# Designing a minibinder for a Salvia divinorum cochaperone

The target is cochaperone protein, variant 2, from Salvia divinorum, possibly a single domain of it.

Target sequence: MASSDLERKAKEAFIDDHFELAVDLYTEAIALSPTAAELFADRAQANIKLRSFTGVYWLGPAVVNKAVADANKAIELDHSMSKAYLRKGQGRRTPTQMTHRKSRE

Starting binder: SEPKKNMKEVLELIMKYVEELKENPEISEKSRRLAKRVIMVLLEEAEINIYQLGLEEFIEELEEIKKELSQ

Structure prediction before any mutation:
Amino acid sequence: MASSDLERKAKEAFIDDHFELAVDLYTEAIALSPTAAELFADRAQANIKLRSFTGVYWLGPAVVNKAVADANKAIELDHSMSKAYLRKGQGRRTPTQMTHRKSRE
Amino acid sequence: SEPKKNMKEVLELIMKYVEELKENPEISEKSRRLAKRVIMVLLEEAEINIYQLGLEEFIEELEEIKKELSQ
């Protein structure tokens, strides 16, 4: 099954409040498209809702940290793509990858 | 109590993340929207928990986080 088909089914599951299924389908879609930043953000949202739906009564620090990790992965993937594009458009090269990711301020 | 301590920690983590996003000028607008969507779901669930647990003292902190997120 293509990643886009899994994503569509995950969104349908999320809308139907089938959050465990949505998390599973998003995870499978990520395995097929591991650089698709939006899938990580979508999985974070499903995981937050899953906790509440399954009778874990209140939001805890572990769920917050897990959601933040997926949101940060989405940012990292998008930022890497944006930096590559900007570099090519400007004709610049940076010799160190670590400073490239940290300092543009 | 344990629920009160838990809610305090949850809101502190969310606000910390909001501040980290605001302090990073390299985050694209697309990435900000993705992160904001996740934060909004966290705030929504936290708000539900506040009312379910009778922790309404935390509503002002929740609204402050929403204000910071919108800036």

All structures and outcomes here are computed predictions, untested by experiment.

## Variant 1: E9N/E45M/N49H/Q52M

How would you characterise the binding outcome of E9N/E45M/N49H/Q52M?

Result: Impaired predicted binding, so the starting design remains the current lead. Binder Met45 still lies against target Lys49 and Ser52, but lacks glutamate's salt bridge and hydrogen bond to them. Binder His49 gives up a hydrogen bond to the target's Leu59 backbone. These losses may outweigh a new bridge from binder Glu44 to target Lys49.

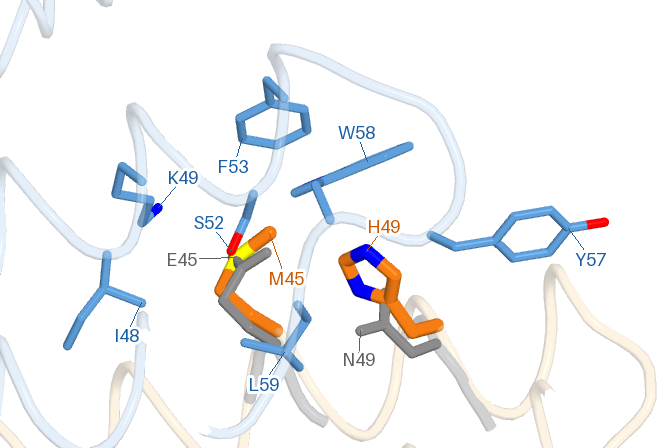
E45M/N49H near target Lys49, Ser52, Trp58 and Leu59, with old side chains gray, new ones orange and target residues blue. Only one of the repeated predictions is pictured each time, with dashes for its possible hydrogen bonds; the description keeps to bonds found in a majority of the models.

## Variant 2: Y17F/E45S/Q52K/L53G

What's the likely effect of Y17F/E45S/Q52K/L53G?

Result: Likely a large loss in binding. The binder cannot be placed reliably, so only the old contacts offer clues. Binder Ser45 has no charge to pair with target Lys49, and binder Gly53 has no side chain to cover target Trp58.

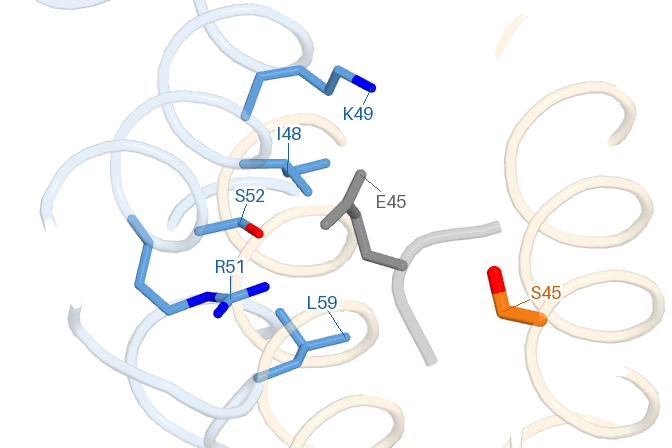
E45S overlaid on the earlier pose, near target Ile48, Lys49 and Ser52.

## Variant 3: N6Y/L13F/N49S/Q52R

Assume N6Y/L13F/N49S/Q52R is introduced. Is binding predicted to drop?

Result: Yes, it is predicted to drop. Binder Asn6 and Asn49 both hydrogen-bond to the target's Leu59 backbone, and neither replacement does. New aromatic contacts, from binder Tyr6 to target Trp58 and Pro61 and from binder Phe13 to target Val68, apparently fail to compensate.

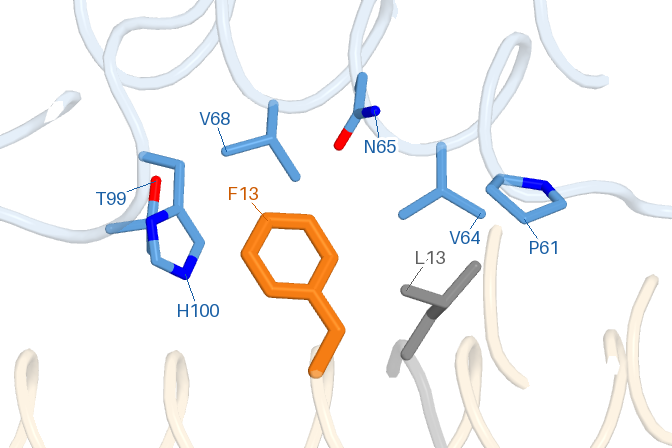
L13F near target Pro61, Val64 and Val68.

## Variant 4: L13D/L53F

Would L13D/L53F help or hurt the interaction?

Result: Hurt, and badly, according to the prediction. Binder Leu13 rests on target Pro61 and Val64, which aspartate only grazes, while binder Phe53 keeps the contact with target Trp58. The likelier culprit is the charge placed beside a nonpolar patch.

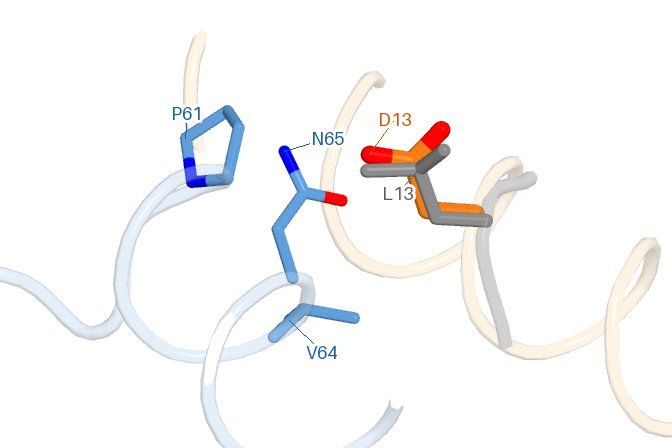
L13D beside target Pro61, Val64 and Asn65.

## Variant 5: E9M/Y17I/K30R/L53W

What's E9M/Y17I/K30R/L53W likely to do to binding?

Result: Likely diminish it greatly. Binder Tyr17 spans target Val68, Ala71 and Asn72, whereas isoleucine reaches only Val68. The binder shifts, and its Trp53 meets target Val56 and Tyr57 instead of Trp58. A new salt bridge from binder Arg30 to target Asp78 does not rescue the variant.

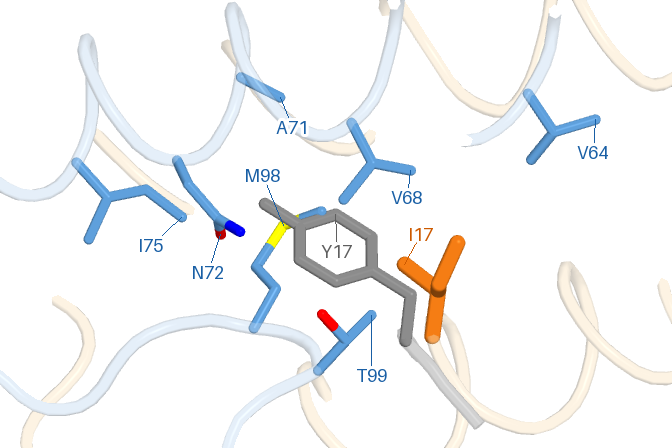
Y17I near target Val68, Ala71 and Asn72.

## Variant 6: L13P/S28P/A35L/Q52T

Could you say whether L13P/S28P/A35L/Q52T is likely to hurt the interaction?

Result: Yes, it likely hurts a great deal. Proline lacks the backbone hydrogen a helix needs, so Pro13 may distort the binder's first helix, where positions 10 and 13 both lose target Pro61. Binder Pro28 touches target His79 but forfeits serine's hydrogen bond to target Asp78.

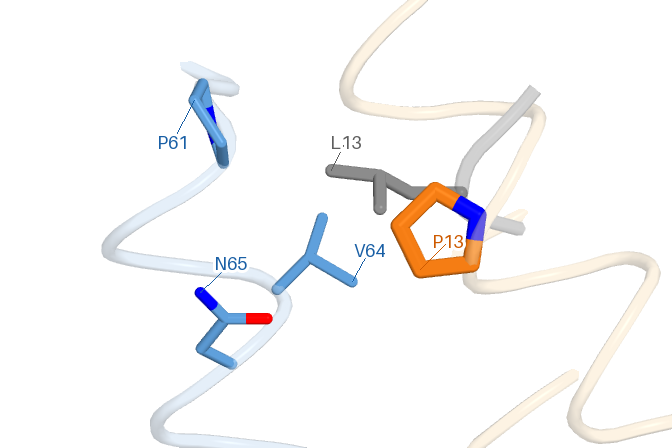
L13P beside target Pro61, Val64 and Asn65.

## Variant 7: Y17V/E26L/S28H/S31N

How would you describe binding after Y17V/E26L/S28H/S31N?

Result: Severely impaired, the prediction says. No dependable complex emerges. The substitutions remove both binder serines that hydrogen-bond to target Asp78, along with the ring covering target Val68 and Ala71, plausibly loosening neighbouring anchors together.

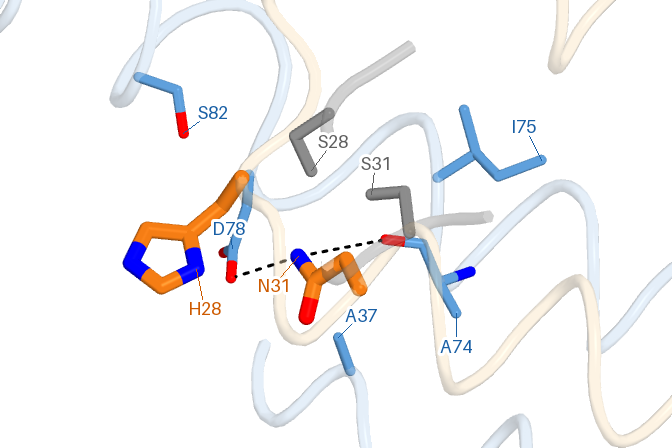
S28H/S31N near target Ile75, Asp78 and Ser82.

## Variant 8: L42D/E44R

What effect would you expect from L42D/E44R?

Result: Likely a large loss in binding. The binder's placement becomes uncertain. In the current lead, Glu44 has no steady partner, while Leu42 nestles among target Ile48, Leu59, Val64 and Ala67. Burying aspartate there would strip water from a charge, probably the main cost.

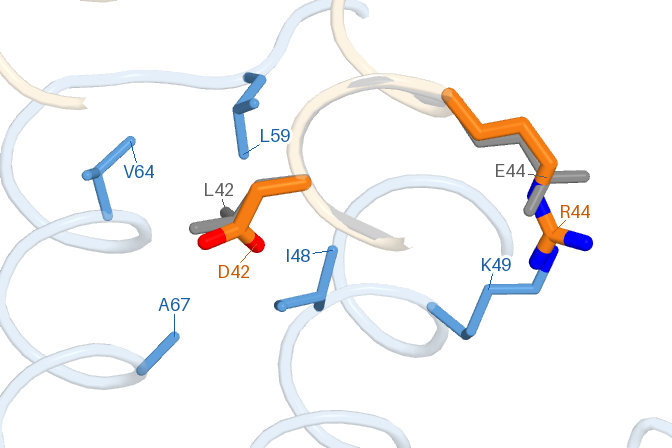
L42D/E44R overlaid on the earlier pose, near target Ile48, Lys49, Leu59 and Val64.

## Variant 9: S31G/R37K

Suppose S31G/R37K is introduced. Is binding predicted to drop?

Result: No, it is predicted to rise, and this variant becomes the current lead. Binder Gly31 loses serine's hydrogen bond to target Asp78, and binder Lys37 lacks arginine's salt bridges to target Glu38 and Asp42. Binder Ala35 now settles against target Ile75, perhaps because glycine makes room, but the contacts do not really explain the gain.

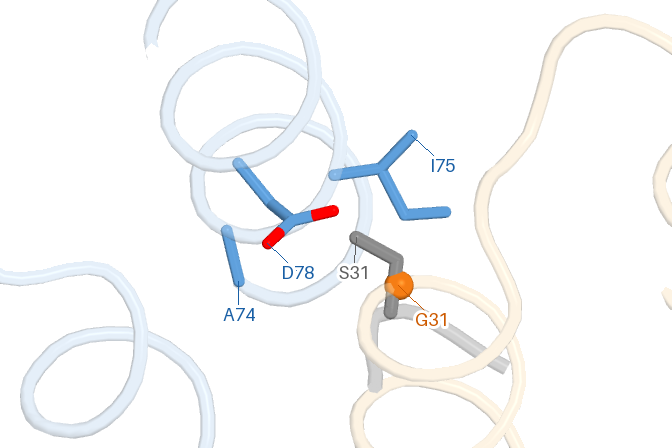
S31G beside target Ala74, Ile75 and Asp78.

## Variant 10: Y17F/K30N/N49D/L53K

Would adding Y17F/K30N/N49D/L53K help or hurt?

Result: Help, by prediction, and all four substitutions join S31G/R37K in the current lead. Binder Asp49 gains a salt bridge to target Arg51 and keeps the backbone hydrogen bond to target Leu59, though not one to Tyr57. Binder Phe17 trades a hydrogen bond to target Asn72 for nonpolar contact with Ile75.

Binder Asn30 hydrogen-bonds to target Asp78, while target Glu38 switches partners from binder Lys30 to binder Arg33 and Lys37. Binder Lys53 still leans on target Trp58. Better charge pairing may contribute, but no substitution is tested alone.

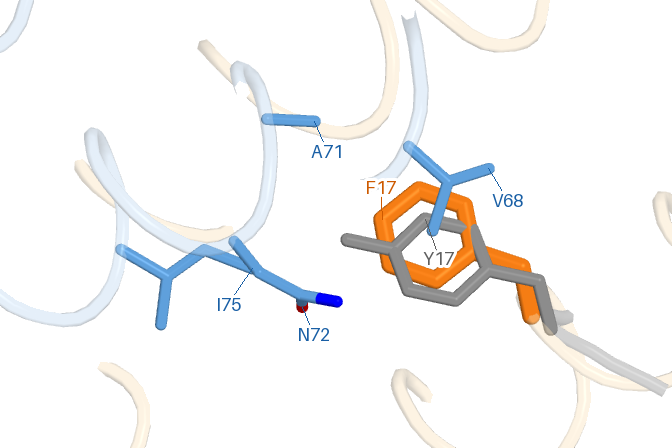
Y17F near target Val68, Ala71, Asn72 and Ile75.

## Variant 11: V10A/E26K/G31N/L42G

What's V10A/E26K/G31N/L42G likely to do to binding?

Result: Likely weaken it sharply. The model finds no convincing arrangement. Binder Val10 and Leu42 normally meet target Leu59 and Val64 from separate helices, so trimming both probably hollows out the nonpolar centre of the interface.

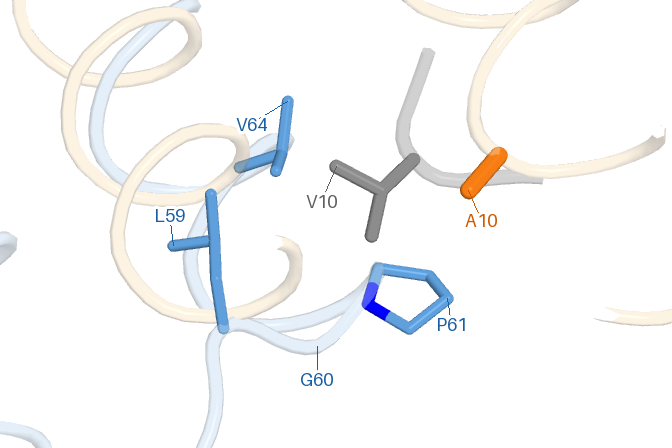
V10A overlaid on the earlier pose, near target Leu59, Gly60, Pro61 and Val64.

## Variant 12: N6F/F17Q/V41L/D49W

Can you tell whether N6F/F17Q/V41L/D49W is likely to hurt the interaction?

Result: Yes, a large loss is predicted. Binder Phe6 and Trp49 touch target Trp58, but the hydrogen bonds to target Leu59 and the bridge to Arg51 disappear. Binder Gln17 loses target Ala71 and Ile75. Binder Leu41 keeps valine's partners, making it the least obvious suspect.

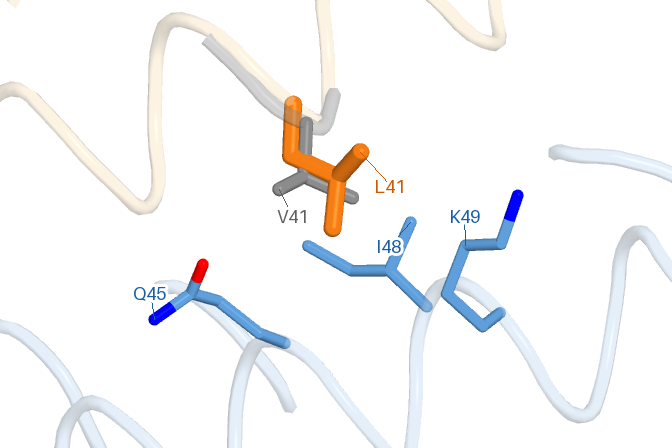
V41L beside target Gln45, Ile48 and Lys49.

## Variant 13: L13R/N30H

How would you characterise the outcome of L13R/N30H?

Result: Greatly impaired predicted binding. The new contacts are too uncertain to read. Binder Arg13 would bring charge to target Pro61 and Val64, as aspartate does in variant 4, suggesting that neither sign suits this patch. Binder His30 may also forfeit the hydrogen bond to target Asp78.

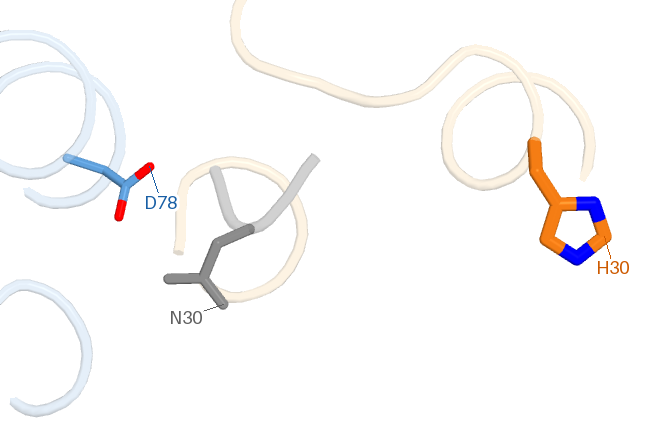
N30H overlaid on the earlier pose, beside target Asp78.

## Variant 14: E9N/L21Q/E26A/S28A

What's the likely effect of E9N/L21Q/E26A/S28A?

Result: Likely a steep loss in binding. No trustworthy docking emerges. In the current lead's loop, Glu26 touches target His79 and Ser28 hydrogen-bonds to target Asp78. Alanines lack that reach and that hydroxyl, while binder Gln21 might unsettle the fold.

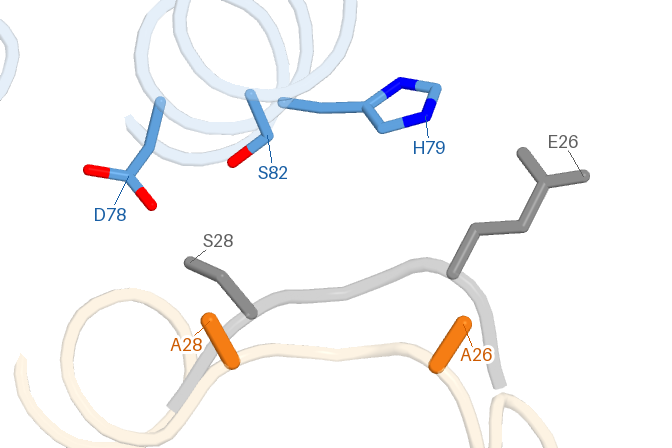
E26A/S28A overlaid on the earlier pose, near target Asp78, His79 and Ser82.

## Variant 15: I14R/E26R/I27F/E45K

Assume I14R/E26R/I27F/E45K is introduced. Is binding predicted to drop?

Result: Yes, it is predicted to drop a long way. The binder's position is unresolved. Its Glu45 pairs with target Lys49 and Arg51 in the current lead, so lysine probably turns attraction into repulsion. Binder Arg14 would also put charge near target Val64.

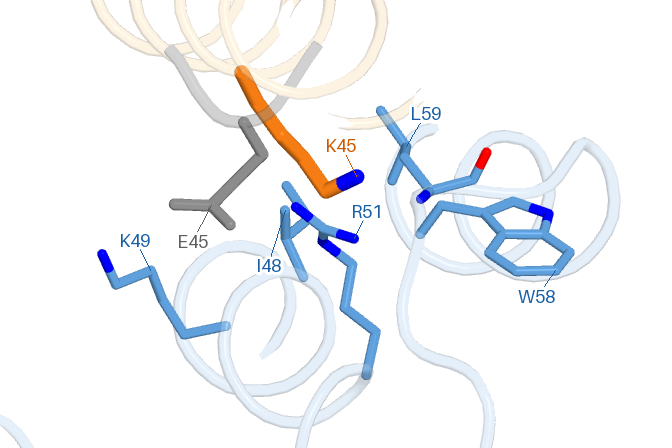
E45K overlaid on the earlier pose, near target Ile48, Lys49 and Arg51.

## Variant 16: N30E/V38Y/D49W/K53W

Would N30E/V38Y/D49W/K53W help or hurt the interaction?

Result: Hurt, with a large predicted loss. Without a reliable complex, several causes remain possible. Binder Val38 fits against target Ala41, Ala44, Ala67 and Ala71, where tyrosine is probably too bulky. Binder Glu30 may repel target Asp78, and binder Trp49 cannot form the salt bridge to target Arg51.

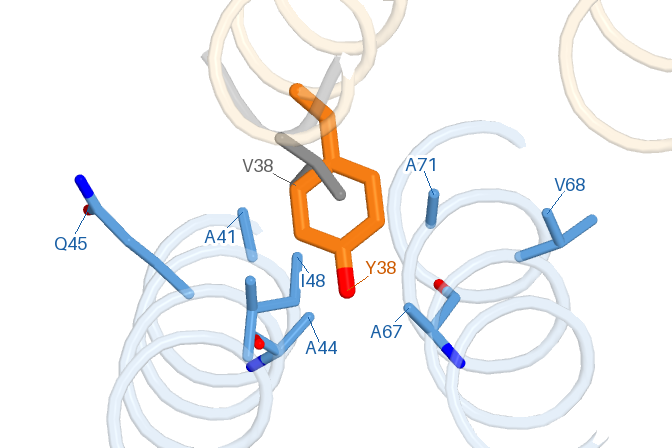
V38Y among target Ala41, Ala44, Ala67 and Ala71.

## Variant 17: L13I/L34K/E45D/K53R

What's L13I/L34K/E45D/K53R likely to do to binding?

Result: Likely diminish it greatly. The model settles on no clear binding mode. Binder Leu34 lies against target Ala37, Glu38, Ala41 and Ala74, a mostly nonpolar surface that may resist lysine. Binder Asp45 keeps its charge but may fall short of target Lys49 and Arg51.

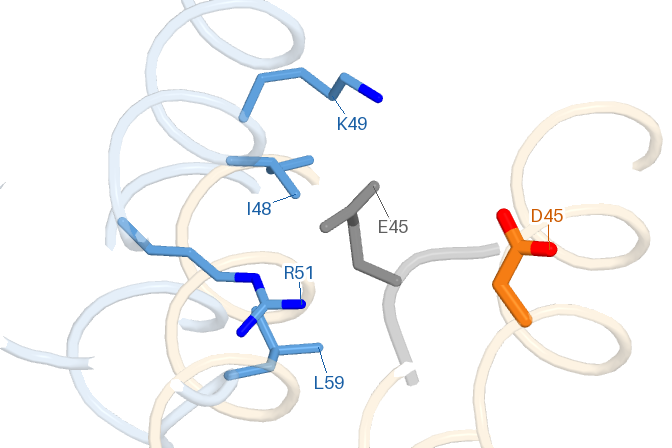
E45D overlaid on the earlier pose, near target Ile48, Lys49 and Arg51.

## The final design

The best design is variant 10, which carries Y17F/K30N/S31G/R37K/N49D/L53K. It is predicted to bind far better than the start, with a confidently modelled interface.

Final sequence: SEPKKNMKEVLELIMKFVEELKENPEISENGRRLAKKVIMVLLEEAEIDIYQKGLEEFIEELEEIKKELSQ

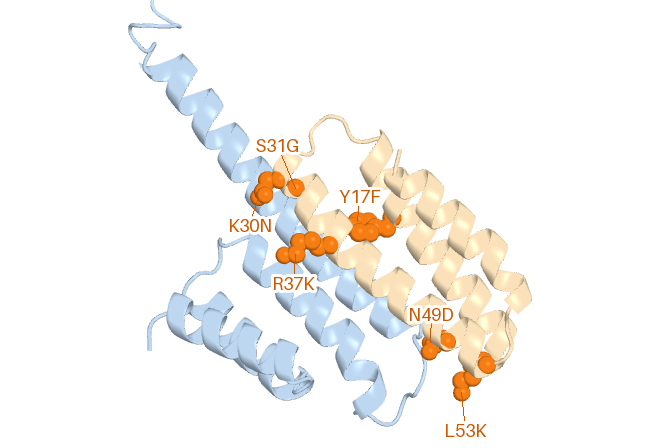
The final complex, with the target pale blue, the binder pale orange and side chains that differ from the start as orange spheres.

## What does this target want from a binder?

The predictions favor a closely fitted nonpolar centre. Binder Val10, Leu13 and Leu42 cover the patch around target Leu59, Pro61 and Val64. Binder Leu34 and the compact Val38 fit the target's alanine-rich surface, and binder Val41 meets target Ile48. An aromatic ring at binder position 17 spans target Val68 and Ala71, with phenylalanine joining binder Ile27 and Ala35 around target Ile75.

Around that centre, they favor matched polar groups. Binder Glu45 and Asp49 face the target's Lys49 and Arg51 patch, while binder Arg33 and Lys37 face its Glu38 and Asp42 patch. Short polar side chains supply hydrogen bonds: binder Asn6 and Asp49 to the target's Leu59 backbone, and binder Ser28 and Asn30 to target Asp78.

They disfavor charge at binder positions 13, 34 and 42, proline within the first helix, bulk at 38, shrunken core side chains, and aromatic rings in place of the hydrogen bonders at 6 and 49. Because every variant combines substitutions, each of these preferences remains an inference.